# Antibody recognition of an Acinetobacter DUF4878 protein

The target was a DUF4878 domain-containing protein from Acinetobacter.

Target sequence: MKTKLMLLAGLGLLAGCSNTDQVPNPSPAQEKVAEIAYNDLRDGKYEEFLSYLDPKLQQYFQENQKTMKKFSHSIPEGEYKSKTLMVKTFVEETGKPSEYKVSYEIAYPKNLVQYDVSFDKPNGSTKIQNFYIRVYGE

Starting antibody Fv, numbered sequentially along each chain: VH: QITLKESGPTLVKPTQTLTLTCTFSGFSLDDSNVEVSWIRQPPGKALEWLASIGDIGYKDNNPSLKSRLTVTKDTSKNQVVLTMTNMDPVDTATYYCARVYFTKKKHILMDIWGQGTLVTVSS VL: DIQMTQSPSSLSTSVGDRVTITCRASQDVKFLLAWYQQKPGKAPKLLIYAASRLQSGVASRFSGSGSGTDFTFTISSLQPEDVATYFCQQSRLYFWTFGQGTKLEIK

Computed backbone of the complex, before any changes:
Amino acid sequence: MKTKLMLLAGLGLLAGCSNTDQVPNPSPAQEKVAEIAYNDLRDGKYEEFLSYLDPKLQQYFQENQKTMKKFSHSIPEGEYKSKTLMVKTFVEETGKPSEYKVSYEIAYPKNLVQYDVSFDKPNGSTKIQNFYIRVYGE
Amino acid sequence: QITLKESGPTLVKPTQTLTLTCTFSGFSLDDSNVEVSWIRQPPGKALEWLASIGDIGYKDNNPSLKSRLTVTKDTSKNQVVLTMTNMDPVDTATYYCARVYFTKKKHILMDIWGQGTLVTVSS
Amino acid sequence: DIQMTQSPSSLSTSVGDRVTITCRASQDVKFLLAWYQQKPGKAPKLLIYAASRLQSGVASRFSGSGSGTDFTFTISSLQPEDVATYFCQQSRLYFWTFGQGTKLEIK
């Protein structure tokens, strides 16, 4: 049984330690979906937000609308100052679905937002398989 | 009022899989303002974050431990389970679970900790 | 990975003295820093979060300041019950990291 774990974090290491396996950035299509889904959720456009999700995740939020609305209401109103891709991980294990997770730090005047969005693989589907919002206040 | 308690084996052999259970009360992981984290502390050394789990299937693992870690939950039992594969003597540590709480102003606090359980990895 | 470096590693001082411990991050962690107290055989106890905010139920002699990469933890007047090891921790990135600790003793 083979387990392949590729981890790349935006750390300040200077070593020439590039490995043979580097986790790719999200495709332009995946980046666009991540951005639109975030904006739609922030703006309370729930049907549009749900349309970008994998069917399992879509069903989950349809059955748990309070959770979706809590995420929506936690996002600061207005335009953010910056969005930075901080973490990319890709996990493949034999016998399990793969997961490609990208994590953004989105900065607002008084908040930082951790935005996690998962796809099946790099350069793969544009359907979001998992989604998480965490907001930090100053 | 809020408590967490770690349980599981205190002695494992190298290469074995460790399974630890955190049983908590006074809060629920259905609350999007709460997470549970696993942290370990080797004797005389710094704390090391291992994994976190929260609402809506949120999970995250320390990347330095790669795929060795699995964290799962049973919300109906107020339990979180950590599984760590291929144990080695360097993994000897006290293992804690802790509540992570997000205030209304969105401050993050790792505010309530379990008592910890010492796990020794030895032949 | 963000390294957190504390100074000093140990400190011995008298009851009533002012204690200052510093923590330096290898990268900017903004305001996302916490301080913990850990007594022998016990779990860590949160004292300060968001660099300068006092946790509920924690004595007012404890304080924190700083932002970015340089942070200071202060005990304004050391009490006998403050004998412990103190740790800083950053929470800006998903890989939360802790300082190596400062052991505080009373002469």
């Amino acid at each position: 049984m083979k387990t392949k774990l590729m981890l790349l974090a935006g750390l300040g290491l200077l070593a020439g330690c590039s490995n043979t396996d580097q986790v790719p950035n999200p495709s332009p299509a995946q980046e666009k979906v991540a951005e639109i889904a975030y904006n739609d959720l922030r703006d309370g456009k729930y049907e549009e937000f749900l349309s970008y999700l994998d069917p399992k995740l879509q069903q989950y939020f349809q059955e748990n609308q309070k959770t979706m609305k809590k995420f929506s209401h936690s996002i600061p109103e207005g335009e953010y100052k910056s969005k930075t891709l901080m973490v990319k991980t890709f996990v493949e294990e034999t016998g399990k679905p793969s997961e490609y997770k990208v994590s953004y730090e989105i900065a607002y005047p008084k908040n930082l937002v951790q935005y996690d969005v998962s796809f099946d693989k790099p350069n793969g589907s544009t359907k979001i398989q998992n989604f998480y919002i965490r907001v930090y206040g100053e | 009022q809020i408590t967490l308690k770690e349980s599981g084996p205190t002695l494992v052999k190298p290469t074995q899989t460790l399974t630890l259970t955190c049983t908590f009360s006074g809060f629920s992981l259905d609350d999007s303002n709460v997470e549970v984290s696993w942290i370990r502390q080797p004797p005389g050394k710094a704390l090391e974050w291992l994994a976190s789990i929260g609402d809506i299937g949120y999970k995250d693992n320390n990347p330095s431990l790669k795929s060795r870690l699995t964290v799962t939950k049973d919300t109906s039992k107020n339990q979180v389970v950590l599984t760590m594969t291929n144990m080695d003597p360097v993994d000897t540590a006290t293992y804690y679970c802790a509540r992570v709480y997000f205030t209304k102003k969105k401050h993050i606090l790792m505010d309530i900790w379990g008592q910890g359980t010492l796990v020794t990895v030895s032949s | 990975d963000i390294q957190m470096t504390q100074s000093p590693s140990s400190l011995s001082t008298s009851v009533g003295d002012r204690v200052t411990i510093t923590c330096r991050a290898s990268q900017d962690v903004k305001f996302l820093l916490a301080w913990y107290q850990q007594k022998p055989g016990k779990a860590p106890k949160l004292l300060i979060y968001a660099a300068s905010r006092l946790q509920s139920g924690v004595a007012s002699r404890f304080s924190g300041s700083g932002s970015g990469t340089d942070f200071t933890f202060t005990i304004s007047s050391l009490q006998p019950e403050d004998v412990a090891t103190y740790f800083c921790q950053q929470s800006r990135l998903y890989f939360w990291t802790f300082g190596q600790g400062t052991k505080l003793e009373i002469k």

All structures and binding effects described here came from a predictive model, not from laboratory measurement.

## The light-chain loops

The starting design served as the initial reference. The first mutant changed F to P at light position 95, in CDR-L3, where the phenyl ring had rested against target V87. It was predicted to bind more weakly. Proline made no lasting contact, and neighboring light Y94 lost its packing against target V87 and S103, although it gained a hydrogen bond to target R134. Removing the aromatic ring and constraining the backbone probably disturbed both positions.

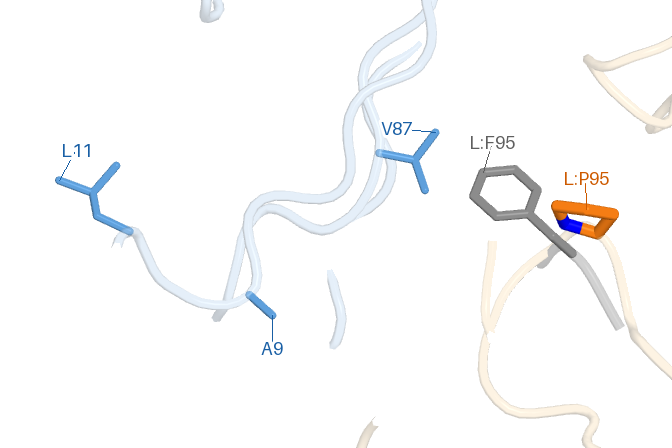
F to P at light position 95 near target V87, with the old side chain gray, the new one orange and target residues blue. These views use one predicted model apiece and draw its polar contacts as dashes; the discussion ignores those that don't recur across predictions.

Light R92 formed a salt bridge with target E105. An edit of R to K at this position left predicted binding about the same. Lysine preserved the bridge and lay against target E105 and L112, suggesting that either positive side chain could serve. The reference kept arginine.

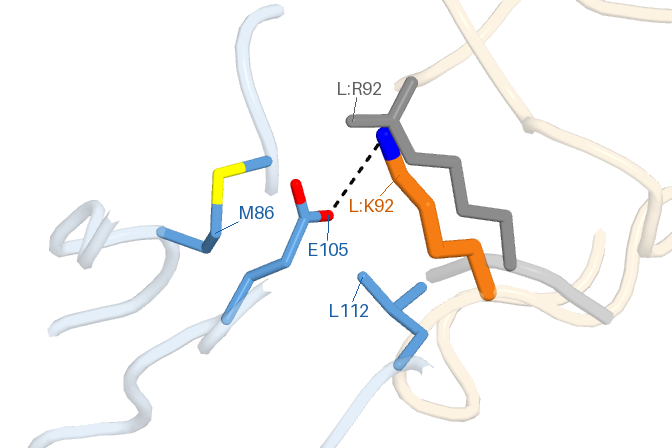
R to K at light position 92, with target M86, E105 and L112.

In CDR-L2, R to K at light position 53 replaced a residue that only grazed target E138. The calculation had no clear preference, and the reference stood. Lysine found no regular partner, but there had apparently been little interaction to lose.

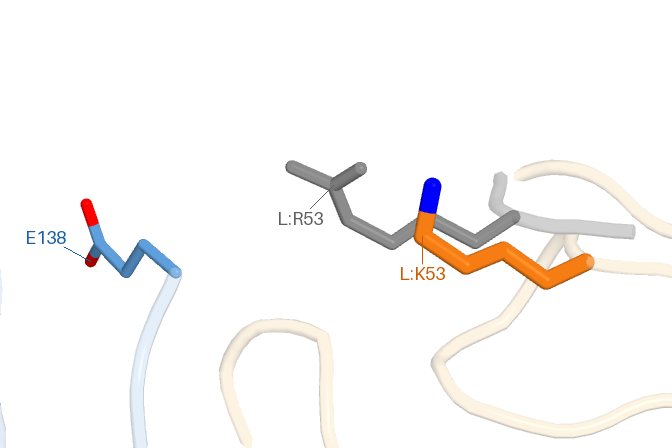
R to K at light position 53, beside target E138.

## CDR-H3 and the target's C-terminal strand

Heavy I108 leaned on the ring of target Y136. The mutant with I to L at this position was neither favored nor disfavored, and was set aside. Leucine met the same ring, so the branching of the hydrocarbon seemed to matter little.

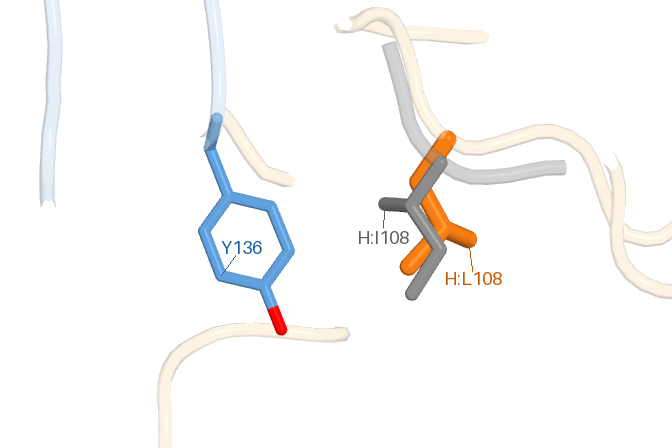
I to L at heavy position 108, beside target Y136.

The next edit was K to Y at heavy position 106. Lysine had lain along target V135 and Y136, with a main-chain hydrogen bond to the backbone of target G137. Predicted binding was essentially unchanged, and lysine stayed. Tyrosine retained these contacts and reached target S74 as the antibody shifted. The backbone bond, available to either residue, may have mattered more than the side chain.

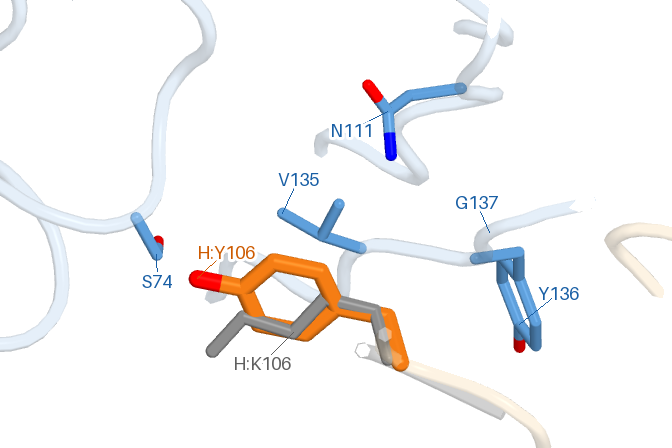
K to Y at heavy position 106, with target S74, V135, Y136 and G137.

Another mutant changed I to Q at heavy position 108, again replacing the isoleucine against target Y136. It was predicted to bind more tightly and became the reference. Glutamine touched the same tyrosine and no new interaction appeared, so the contacts did not explain the gain. Possibly its amide suited the surroundings better than the hydrocarbon of isoleucine or leucine, while its methylene groups maintained the packing.

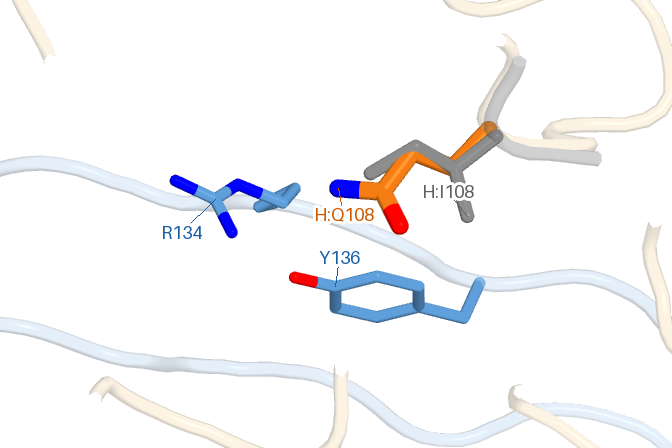
I to Q at heavy position 108, with target R134 and Y136.

In this reference, heavy H107 sat against target G137. An edit of H to Y at that position was strongly disfavored by the calculation. Tyrosine touched both G137 and E138 of the target, so lost contact could not account for the result. The larger ring may have been hard to accommodate beside the end of the target chain.

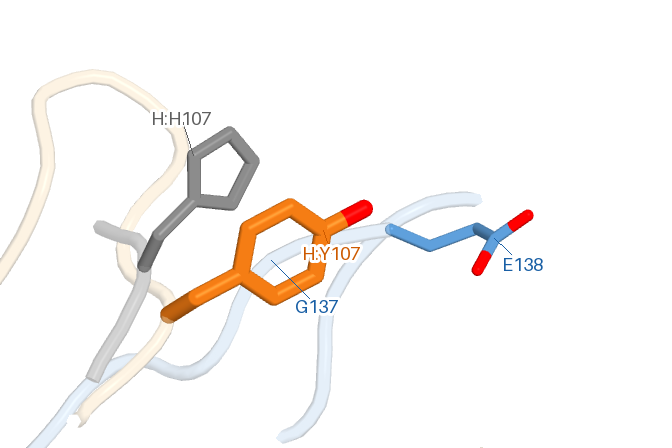
H to Y at heavy position 107, with target G137 and E138.

## CDR-H1 and CDR-H2, between helix and sheet

In CDR-H1, S to V at heavy position 32 replaced a small polar residue adjoining target F71. The calculation favored this mutant, and valine joined heavy Q108 in the reference. It contacted target K70 as well as F71. A compact nonpolar group plausibly suited the helical surface formed by a phenyl ring and the hydrocarbon stem of a lysine.

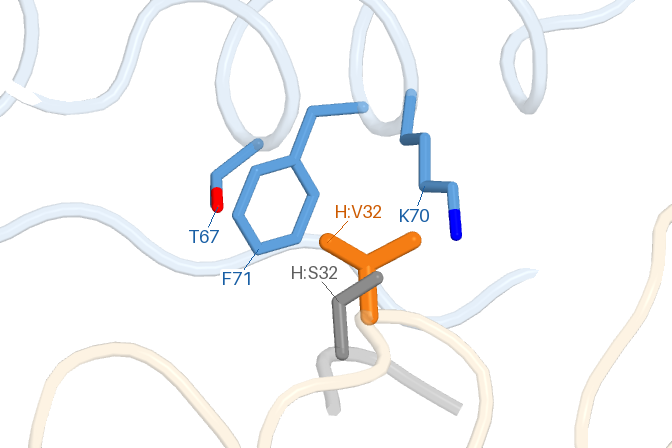
S to V at heavy position 32, with target T67, K70 and F71.

Heavy Y58, in CDR-H2, lay against target Y132 and R134. With Y to R at this position, the antibody was predicted to bind about as tightly as the reference, which was retained. The pose moved, and arginine kept the contact with target Y132 but not R134. Its long side chain may have partly substituted for the ring.

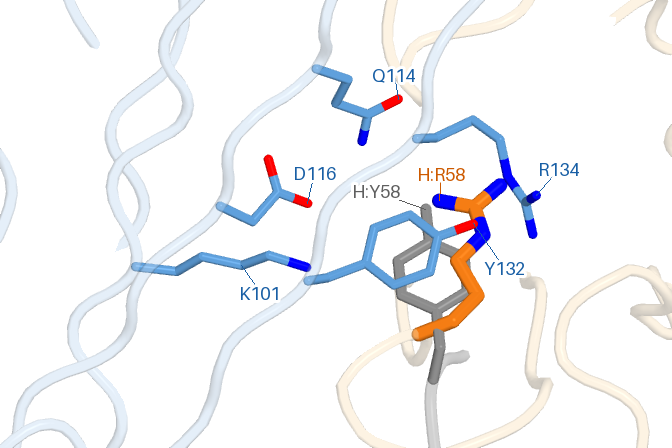
Y to R at heavy position 58, with target K101, D116, Y132 and R134.

Nearby, G to R at heavy position 54 added a side chain where glycine had only brushed target Y132. Weaker binding was predicted. Arginine contacted that tyrosine but brought its positive charge close to target R134. The antibody shifted, and despite new contacts for heavy Y58, heavy E35 lost its hydrogen bond to target Y132 and heavy I56 parted from target F71. Repulsion and added bulk were both plausible causes.

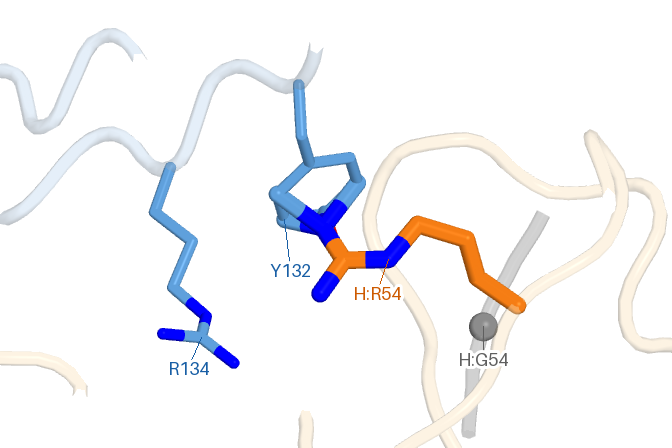
G to R at heavy position 54, with target Y132 and R134.

## Around target Y136 and G137

Light L32, in CDR-L1, touched target L112 and Y136. The mutant carrying L to R at this position was predicted to bind far more weakly. Arginine stayed against target Y136 and hydrogen-bonded to the backbone of G137, but gave up L112. The pose changed, and light F31 lost contact with target L112, Y136 and G137. The new polar bond probably could not repay the disruption of this largely hydrophobic cluster.

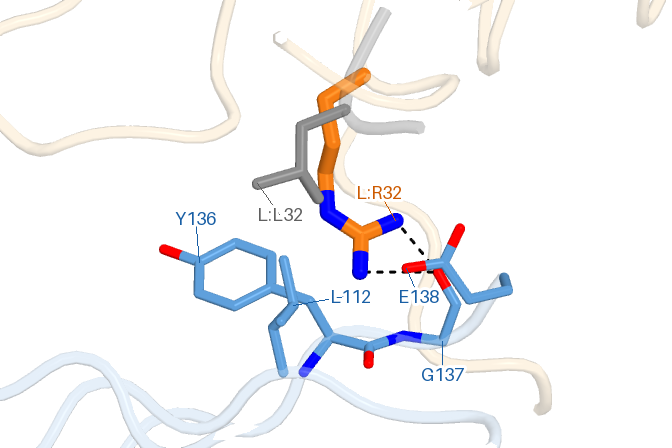
L to R at light position 32, with target L112, Y136, G137 and E138.

In CDR-H3, T to G at heavy position 103 replaced a residue in only marginal contact with target V135, Y136 and G137. The mutant was favored by the calculation and became the reference. Glycine formed backbone-to-backbone hydrogen bonds with target V135 and G137. Elsewhere, heavy D60 gained a salt bridge to target R134, and the backbone of light S91 a hydrogen bond to target Y136. Glycine's small size and flexibility probably let the loop settle against the strand.

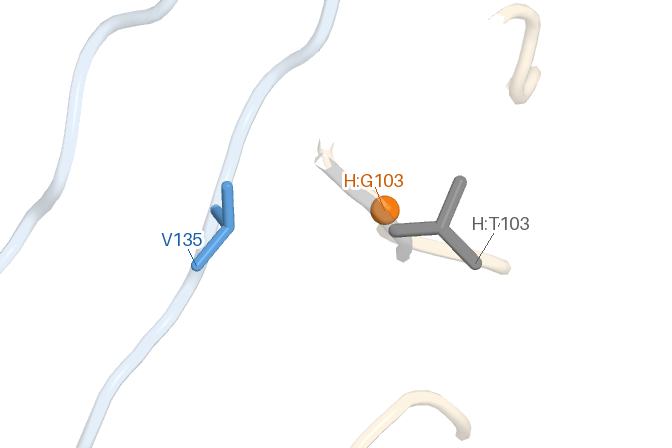
T to G at heavy position 103, beside target V135.

## Along the target's helices

Heavy D55 skimmed target Y60, T67 and Y132. An edit of D to W at this position was disfavored by the calculation. Tryptophan spread across target Y60, F61, T67 and F71, while heavy I56 lost contact with target F131 and heavy Y58 with target R134. The indole seemed to gain its place in this aromatic patch at its neighbors' expense.

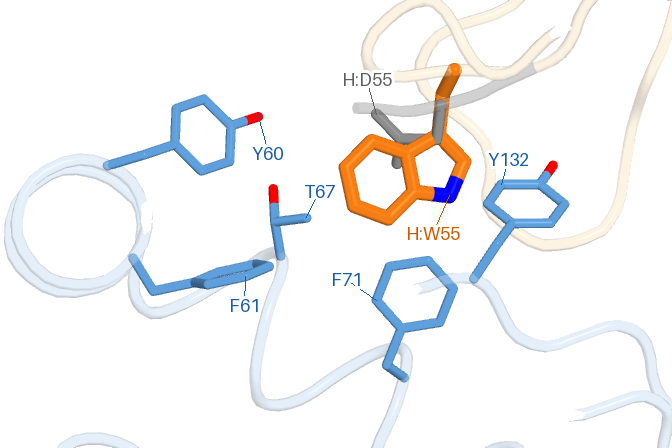
D to W at heavy position 55, with target Y60, F61, T67, F71 and Y132.

The edit of K to P at heavy position 104 replaced a lysine that hydrogen-bonded to the backbone of target H73 and, through its own backbone, to target N111. This mutant was predicted to bind more weakly. Proline kept the bond to target N111 and touched V135, but had no donor for H73. That loss, perhaps with stiffening of the loop, was the likely cost.

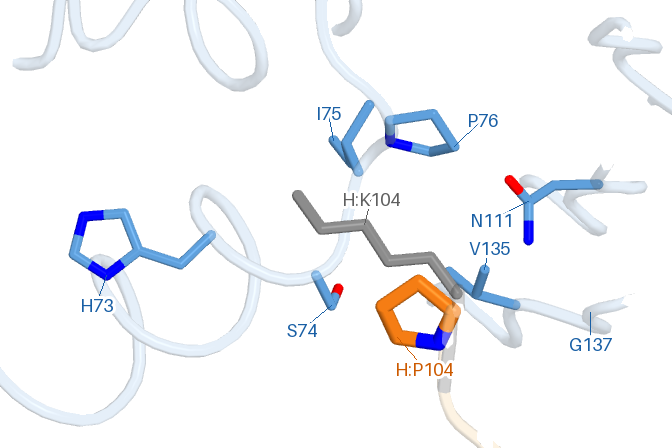
K to P at heavy position 104, with target H73, N111 and V135.

A change of D to A at heavy position 55 shortened the aspartate lying at the fringe of target Y60, T67 and Y132. It made little difference to predicted binding and was not carried forward. The alanine backbone hydrogen-bonded to target Y132. Heavy I56 and Y58 lost the same contacts as with tryptophan, though heavy Y58 gained hydrogen bonds to target K101 and D116. Those shared losses therefore seemed insufficient to explain the tryptophan result, leaving bulk as a likelier cause.

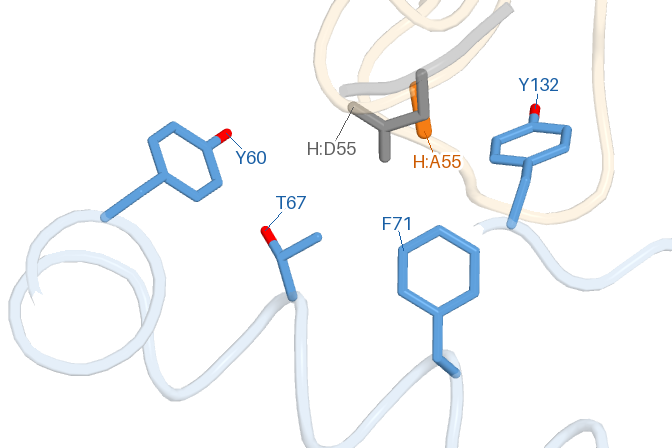
D to A at heavy position 55, with target Y60, T67, F71 and Y132.

## The interface as a whole

The best design combined three heavy-chain edits: S to V at position 32, T to G at position 103 and I to Q at position 108. It was predicted to bind far more tightly than the starting antibody, and its interface was modelled with confidence.

Final sequence: VH: QITLKESGPTLVKPTQTLTLTCTFSGFSLDDVNVEVSWIRQPPGKALEWLASIGDIGYKDNNPSLKSRLTVTKDTSKNQVVLTMTNMDPVDTATYYCARVYFGKKKHQLMDIWGQGTLVTVSS VL: DIQMTQSPSSLSTSVGDRVTITCRASQDVKFLLAWYQQKPGKAPKLLIYAASRLQSGVASRFSGSGSGTDFTFTISSLQPEDVATYFCQQSRLYFWTFGQGTKLEIK

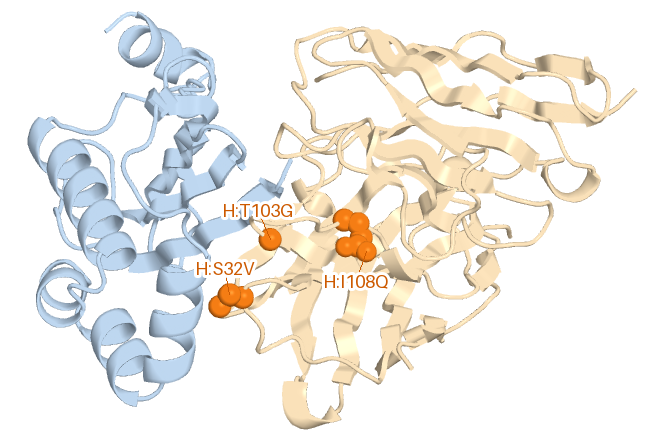
The final complex, with the target pale blue, the antibody pale orange and the side chains that differ from the start as orange spheres.

The predictions favored a binder that closely followed the target's C-terminal strand. Glycine at heavy 103 supplied backbone bonds to target V135 and G137, lysine at heavy 104 reached target H73, and glutamine was preferred to isoleucine at heavy 108. Acidic heavy E35 and D60 paired with target R134, which aromatic heavy F102 and light W96 also contacted, although these binder positions were never varied.

On either side, the favored design offered nonpolar surfaces: heavy V32 and I56 for the helical patch around target F71, and light F31 and L32 for target L112 and Y136. Light Y94 lay on the sheet at target V87, with phenylalanine preferred beside it at light 95. Either arginine or lysine at light 92 served target E105.

The calculation disfavored arginine at light 32 or heavy 54, proline at light 95 or heavy 104, tyrosine at heavy 107 and tryptophan at heavy 55. Extra contacts from bulky residues did not improve predicted binding; the predictions instead favored compact nonpolar packing and close backbone pairing.